# Mutating a minibinder against the Mytilus sulfhydryl light chain

The target was the sulfhydryl light chain from Mytilus.

Target sequence: MSHGKEDMRQFFQRLDTSGEGKVQVTELKAGIKTEFCQDLNDAAVINMFMGLDMDGDNMISEDEFLTQMCDKIDRKLAFTEKFKQMDADGSGFLSKDEIKTALQEIYQGDEDGIDSMCNDCDSNNDGKISCEEFLRHMK

Starting binder sequence: SEEFRRRLRAARSIAEFIRRARDLSPEAREIAARKLRIVERLLELEERGEEPEDSEEVRRLLRELRRLREELAEEPGYENESFLDFYRYNVNNQ

Modelled complex:
């Protein structure tokens, strides 16, 4: 897997066929087709594009792209390590408060985002969340 | 301004993309049509020199665009698969 920051910067530059330094929805669709030989349906492309467009300005900057592609991976790995550290009994579950503690070390200063992620993941309302369940909801 | 105009052109491009998409619901395409009409109005206002800093009409229309973006994201055909997850899956299968 190519996960280096420079590899991702070069991938972004291939998506940015116009050379404007910003990627639009049509460039993302074309880039997915070129790089992965897949002609995704438009709903999937739009959803992925909107998730990458953090500012809502309908263009993806290189910084936005690197944040999503590099920092998100790092956050998921850091959470997994912290989860294992806190799960001393190996049960595979942590309390909601323990999850918030782990997230605060990773998402410093984003209390609203942390609360939202925790509330979305407690599907049975017993206050216990598995690592895999939470990772599926981490954005 | 050139920056405001650039942002409006990008908004027009994605609204056109959504409106013409073959696999989206009629509801999503209607939302995109509403966004397109607002963006075209904003381009007219920008051409006359109106900007977010000094025009309540521009600010009102930008708020409506934000509301429509949120409404579009709630449509049932929009599942929350991230590009990162797509990329990781497809890199592993190449």
């Amino acid at each position: 897997m190519s996960h280096g920051k420079e590899d991702m910067r070069q991938f972004f530059q291939r998506l940015d066929t116009s050379g404007e330094g910003k990627v639009q929805v049509t460039e993302l669709k074309a880039g997915i087709k070129t790089e992965f030989c897949q002609d995704l349906n438009d709903a999937a492309v739009i959803n992925m594009f909107m998730g990458l467009d953090m500012d809502g300005d309908n263009m993806i900057s290189e910084d936005e792209f690197l944040t999503q592609m590099c920092d998100k991976i790092d956050r998921k790995l850091a959470f997994t390590e912290k989860f294992k550290q806190m799960d001393a009994d190996g049960s595979g579950f942590l309390s909601k408060d323990e999850i918030k503690t782990a997230l605060q070390e990773i998402y410093q200063g984003d209390e609203d985002g942390i609360d939202s992620m925790c509330n979305d993941c407690d599907s049975n309302n017993d206050g216990k969340i598995s690592c895999e369940e939470f990772l599926r909801h981490m954005k | 301004s050139e920056e405001f105009r650039r942002r409006l052109r990008a908004a027009r491009s994605i609204a056109e993309f959504i409106r013409r998409a073959r696999d989206l619901s009629p509801e999503a395409r209607e939302i995109a049509a509403r966004k397109l009409r607002i963006v075209e109005r904003l381009l007219e206002l920008e051409e006359r020199g109106e900007e977010p800093e000094d025009s309540e009409e521009v600010r009102r229309l930008l708020r409506e665009l934000r509301r429509l973006r949120e409404e579009l994201a709630e449509e049932p055909g929009y599942e929350n698969e991230s590009f990162l997850d797509f990329y990781r899956y497809n890199v592993n299968n190449q």

All structures and changes in binding described here were predicted by computation, not measured.

## The acidic loop and the hydrophobic pocket

The first mutant, R69Y/E79S, ranked lower than the starting sequence. R69, on binder helix 3, had formed a salt bridge with target D53 and hydrogen bonds to target N58 and the M50 backbone, while binder loop residue E79 only grazed target N47. The mutant could not be placed reliably, perhaps because tyrosine cannot replace arginine's charge beside an acidic loop.

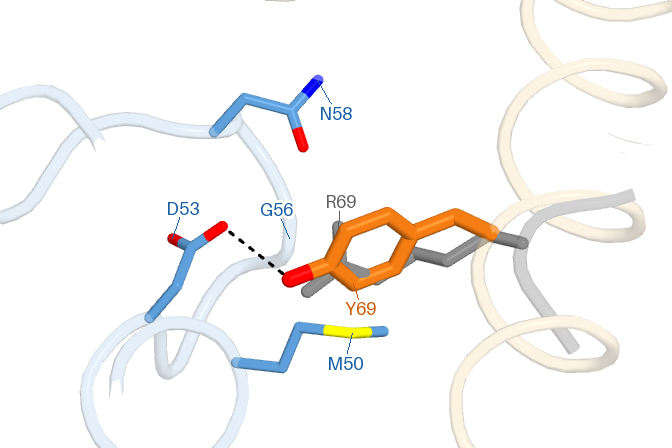
R69Y beside target M50, D53, G56 and N58, with the old side chain gray, the new one orange and target residues blue. These views use one predicted model apiece and draw its polar contacts as dashes; the description keeps to bonds found in a majority of the models.

Predicted affinity rose with E81Q/R88Y, which became the parent sequence. Binder loop residue 81 kept its backbone hydrogen bond to target N47. On helix 4, R88 had lain near the similarly positive target K76, whereas the tyrosine just brushed target H3. Relief of repulsion is a plausible cause, although the mutations were not tested separately.

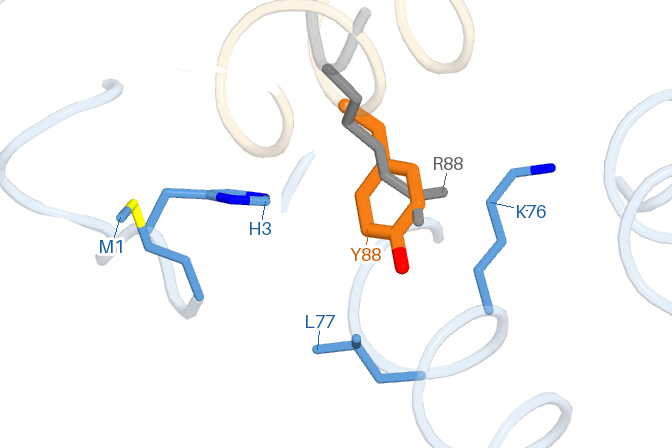
R88Y with target M1, H3, K76 and L77.

D23A/F86H was inferior by the score. Binder loop residue D23 had hydrogen-bonded to the backbone of target D42 and A43, and F86 on helix 4 had nestled among target I32, F36, Q38, L40 and M48. No dependable complex emerged. Deleting those hydrogen bonds or putting a polar ring in a largely nonpolar site could each explain this.

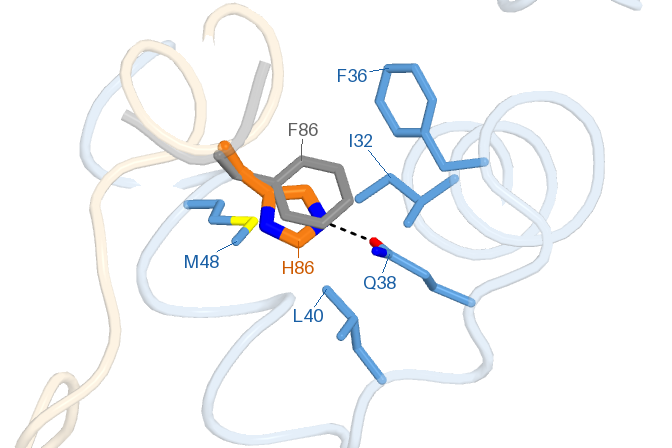
F86H among target I32, F36, Q38, L40 and M48.

## The surface around target I46

I14Y/S82L was expected to reduce affinity. On binder helix 1, tyrosine met target V25, F49 and N58 just as isoleucine had, reaching no new partners. In the binder loop, position 82 lost its faint contacts and Q81 lost its backbone hydrogen bond to target N47, so the cost may have arisen at either site.

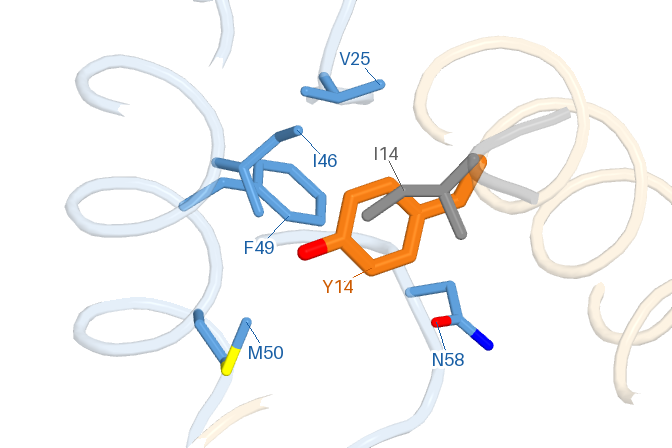
I14Y with target V25, I46, F49, M50 and N58.

With F17H/R22K/E79H/Q81T, predicted affinity fell sharply. F17 on helix 1 had covered target V25, T26, K29, D42 and I46. In the binder's loops, R22 had skimmed target D42, and E79 and Q81 had made backbone hydrogen bonds to target N47. Loss of the nonpolar ring was one likely cost, but the mutant's placement was too uncertain to tell.

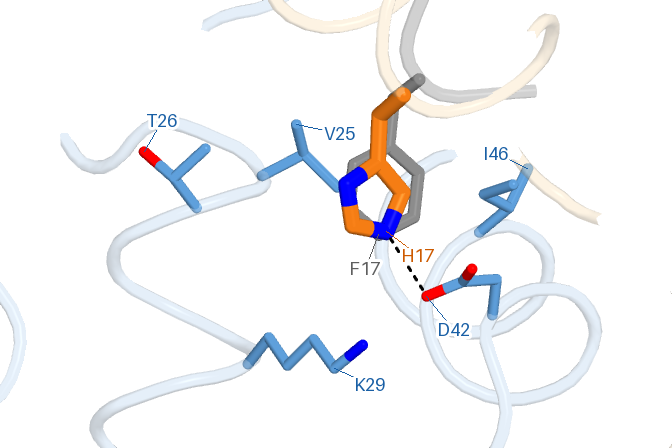
F17H with target V25, T26, K29, D42 and I46.

The single mutation P76M ranked higher and was carried forward. Proline at this helix 3 position had made no lasting contact, while methionine reached target I46. Its long, flexible side chain probably extended the binder's cover of this hydrophobic surface.

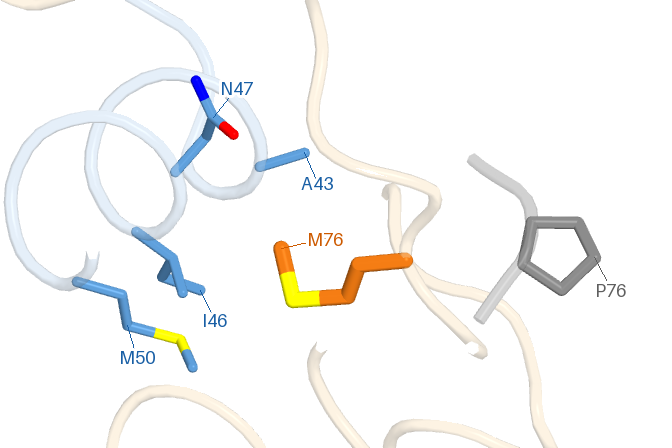
P76M near target A43, I46, N47 and M50, with the old binder superimposed on the new pose.

The helix 1 mutant I14L/F17R/I18M ranked below the new parent sequence. L14 kept the same neighbors, and M18 added target M50 to its contact with target I46. R17 exchanged broad packing for a salt bridge to target D42, but lay near the positive target K29, apparently a poor trade. Binder R69 also lost its salt bridge to target D53.

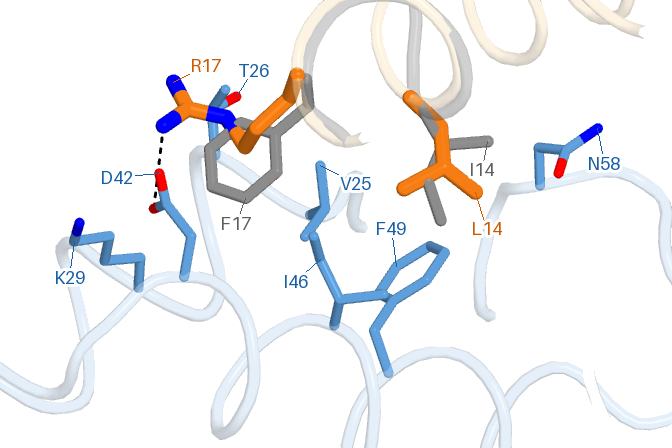
F17R and I14L with target V25, K29, D42, I46 and F49.

E79Y left predicted affinity about the same, and the parent sequence was retained. The glutamate had no consistent partner, and tyrosine only grazed target N47, presumably burying too little surface to matter.

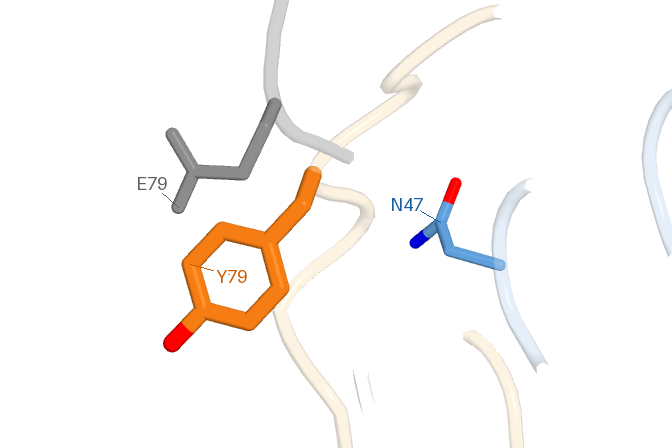
E79Y beside target N47.

## The packing faces of binder helices 1 and 4

F17M/F83L ranked level with the parent sequence and was not kept. M17 held target V25, D42 and I46 but gave up T26 and K29. On helix 4, L83 occupied the same pocket as phenylalanine, lined by target F11, L28, I32, M48, L52, F65 and M69, and binder D85 gained a salt bridge to target K72. Both positions seemed to need hydrophobicity more than an aromatic ring.

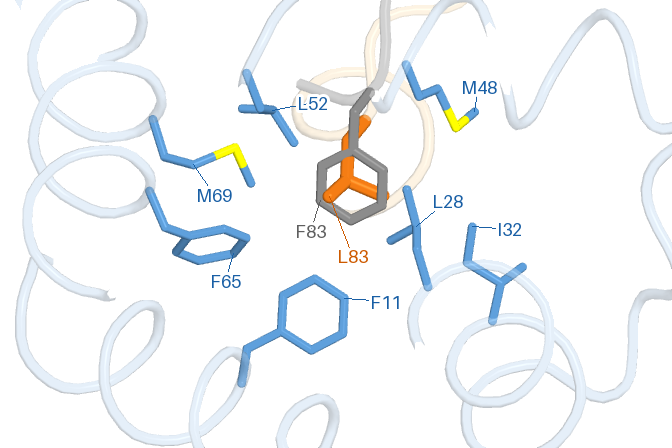
F83L among target F11, L28, I32, M48, L52, F65 and M69.

L24F/L72M/Y78W/Y88G was far less likely to bind, by the model. Binder loop residue L24 had rested on target A43, and L72 of helix 3 on target M50. Binder Y78 had no stable contact, and Y88 scarcely reached target I73. The mutant gave no reliable structure, and these modest contacts did not explain so large a fall.

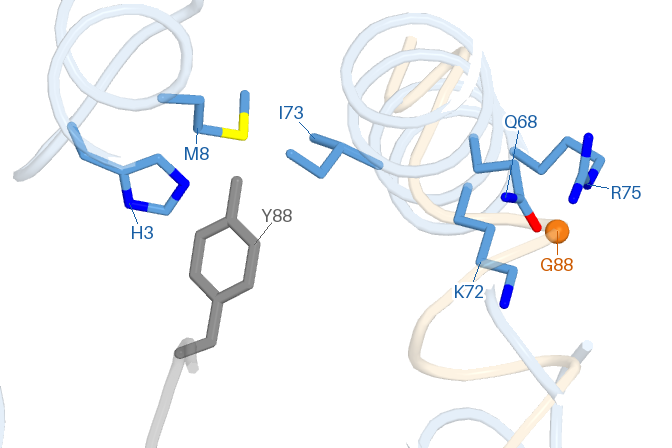
Y88G near target H3, M8, K72 and I73, with the mutant superimposed on the earlier design's pose.

I14F/E79Y was superior by the score and became the parent sequence. F14 kept target V25, F49 and N58 and added I46 and M50, while binder Y79 made a backbone hydrogen bond to target N47. Because E79Y alone had been neutral, the gain probably came from I14F or from the pairing. Phenylalanine offers more nonpolar surface than isoleucine or leucine, without a tyrosine hydroxyl to accommodate.

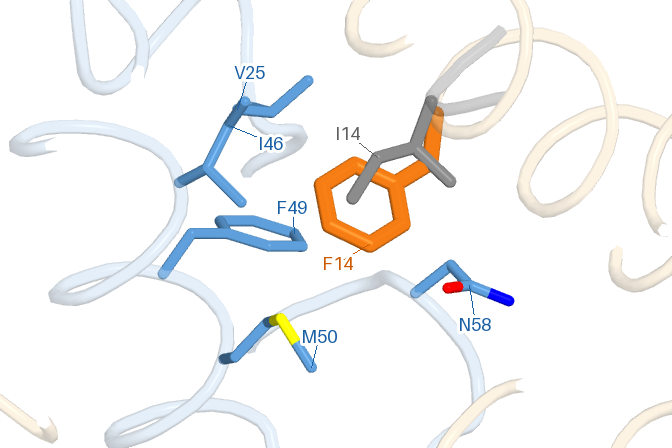
I14F with target V25, I46, F49, M50 and N58.

S13E/F83L/L84A/N92I was expected to enhance affinity, and all four mutations were kept. On helix 1, S13 had hardly reached target Q24, whereas glutamate hydrogen-bonded to target T26. On helix 4, L83 stayed in its pocket, and A84 retained target M69 and K72 but released I73 and K76. Binder position 92, previously almost free, now met target H3 and I73, and binder D85 paired with target K72. The added contacts may have outweighed the trimmed ones.

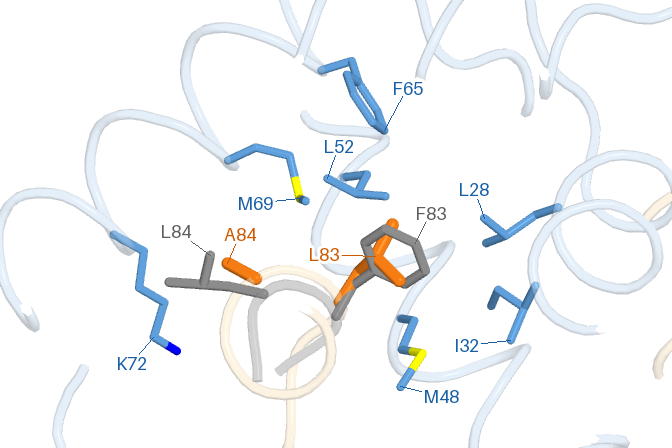
F83L and L84A with target I32, M48, L52, F65, M69 and K72.

A21I/Q81I/Y87E ranked far lower. Y87 on helix 4 had spanned target M8, F11, F36, M69 and I73, and glutamate kept only F36, as might be expected of a charge facing a hydrophobic patch. Binder loop residue 21 still touched target D42, but I81 lost the hydrogen bond to target N47, and the whole binder shifted.

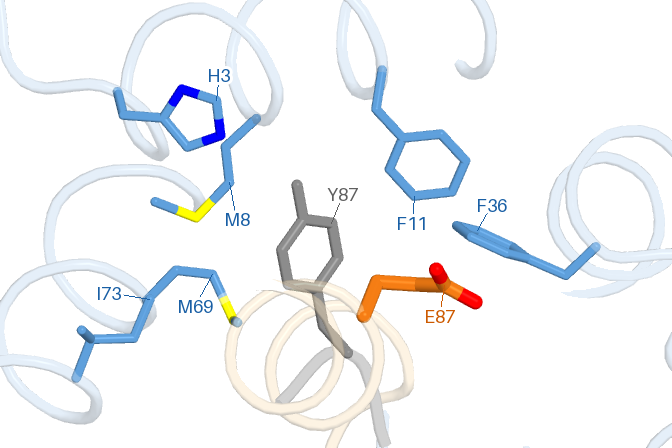
Y87E with target M8, F11, F36, M69 and I73.

## The margins of the interface

Predicted affinity was essentially unchanged by A10F/N80E/I92Y, so the parent sequence stood. F10 on helix 1 added target Q24 to N58 and M59, binder loop residue E80 settled against target N47, and Y92 exchanged target H3 for L77. Any benefit may have been offset when binder S82 and D85 lost their polar bonds to target K72.

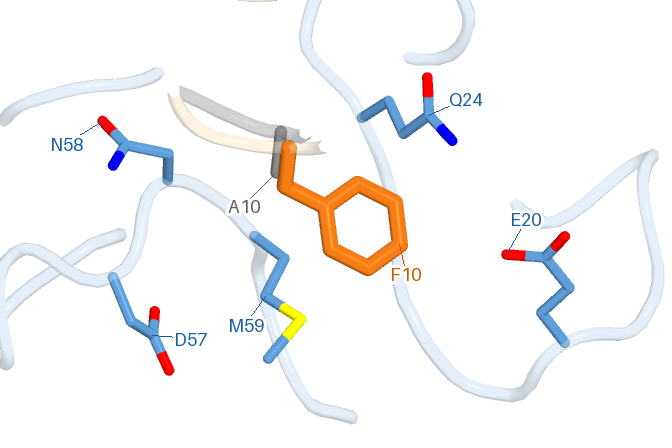
A10F near target Q24, N58 and M59.

A11R/I18F/L72K/Y87I was greatly inferior by the score. R11 on helix 1 gained hydrogen bonds to the backbone of target D55 and G56, and binder F18 remained on target I46. However, binder K72 put a charge against target M50, I87 no longer reached target M8 or I73, and binder E13 and Y79 lost hydrogen bonds. Together, these costs probably overwhelmed the new bonds.

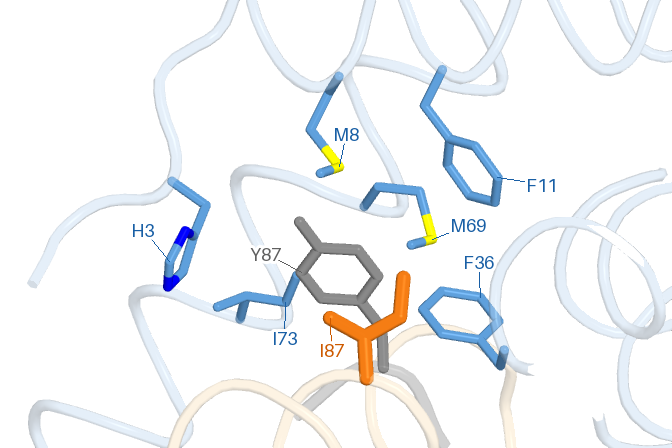
Y87I with target M8, F11, F36, M69 and I73.

By the model, I18A/L24F/Y89E was more likely to bind, and it replaced the parent sequence. A18 largely withdrew from target I46, while F24 lay on target A43 and I46 as leucine had, so shrinking one side chain may have made room for the other. On helix 4, position 89 gave up glancing contacts with target E132, L135 and R136. The contacts did not clearly account for the gain.

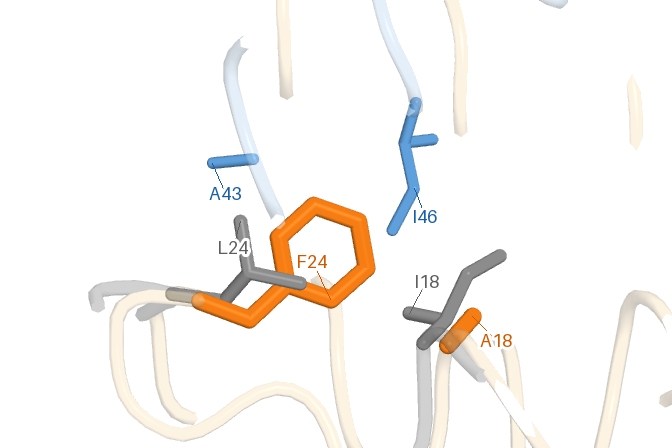
L24F and I18A beside target A43 and I46.

Predicted affinity fell with R22E/D23E/Y88S. Binder E22 made no sustained contact and added negative charge near target D42. Binder E23 kept the hydrogen bond to the target backbone at D42 but lost the one at A43. Serine also surrendered the packing of Y88 against target K76 and L135. Any of these changes could have contributed.

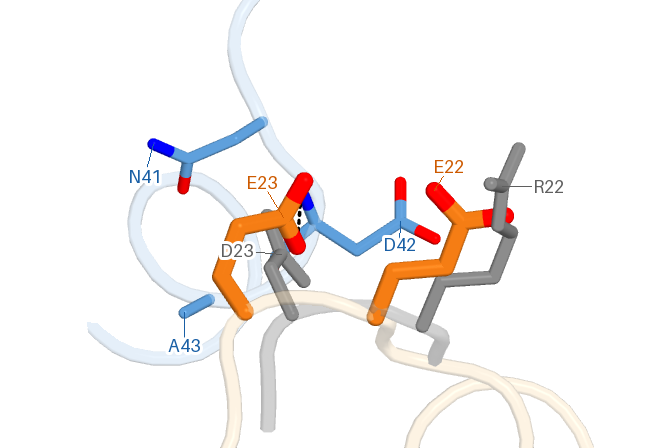
D23E and R22E near target N41, D42 and A43.

## The interface as a whole

The best design was the I18A/L24F/Y89E mutant, which also inherited S13E, I14F, P76M, E79Y, E81Q, F83L, L84A, R88Y and N92I. It ranked far higher than the start, and its interface was predicted with confidence.

Final binder sequence: SEEFRRRLRAAREFAEFARRARDFSPEAREIAARKLRIVERLLELEERGEEPEDSEEVRRLLRELRRLREELAEEMGYYNQSLADFYYENVINQ

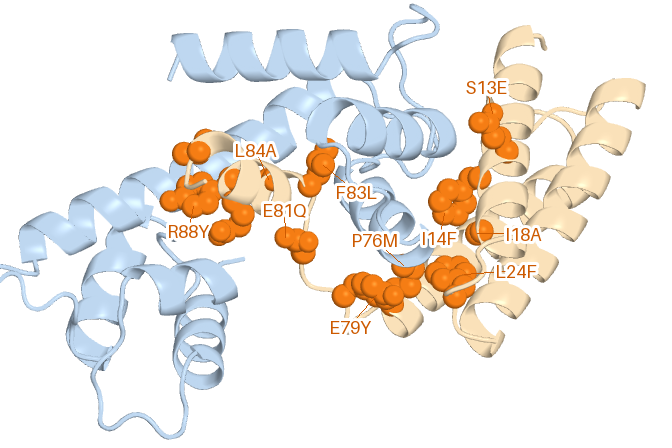
The final complex, with the target pale blue, the binder pale orange and side chains that differ from the start as orange spheres.

The predictions favored covering two hydrophobic regions of the target. The surface around target V25, A43, I46 and M50 suited phenylalanine at binder position 14, phenylalanine or methionine at 17, methionine at 76, and F24 together with a small residue at 18. The pocket and its surroundings, including target I32, F36, M48 and M69, suited leucine or phenylalanine at binder position 83, phenylalanine at 86 and tyrosine at 87.

Around these regions, the favored designs kept binder D23 and R69 for hydrogen bonds to the target backbone, Q81 beside target N47, an acidic D85 near target K72 and K76, and tyrosine at binder position 88. Though mostly drawn from combined mutations, the predictions argued against polar or charged replacements at binder positions 17, 72 and 86, loss of the ring at 87 or 88, and positive charge beside target K29 or K76.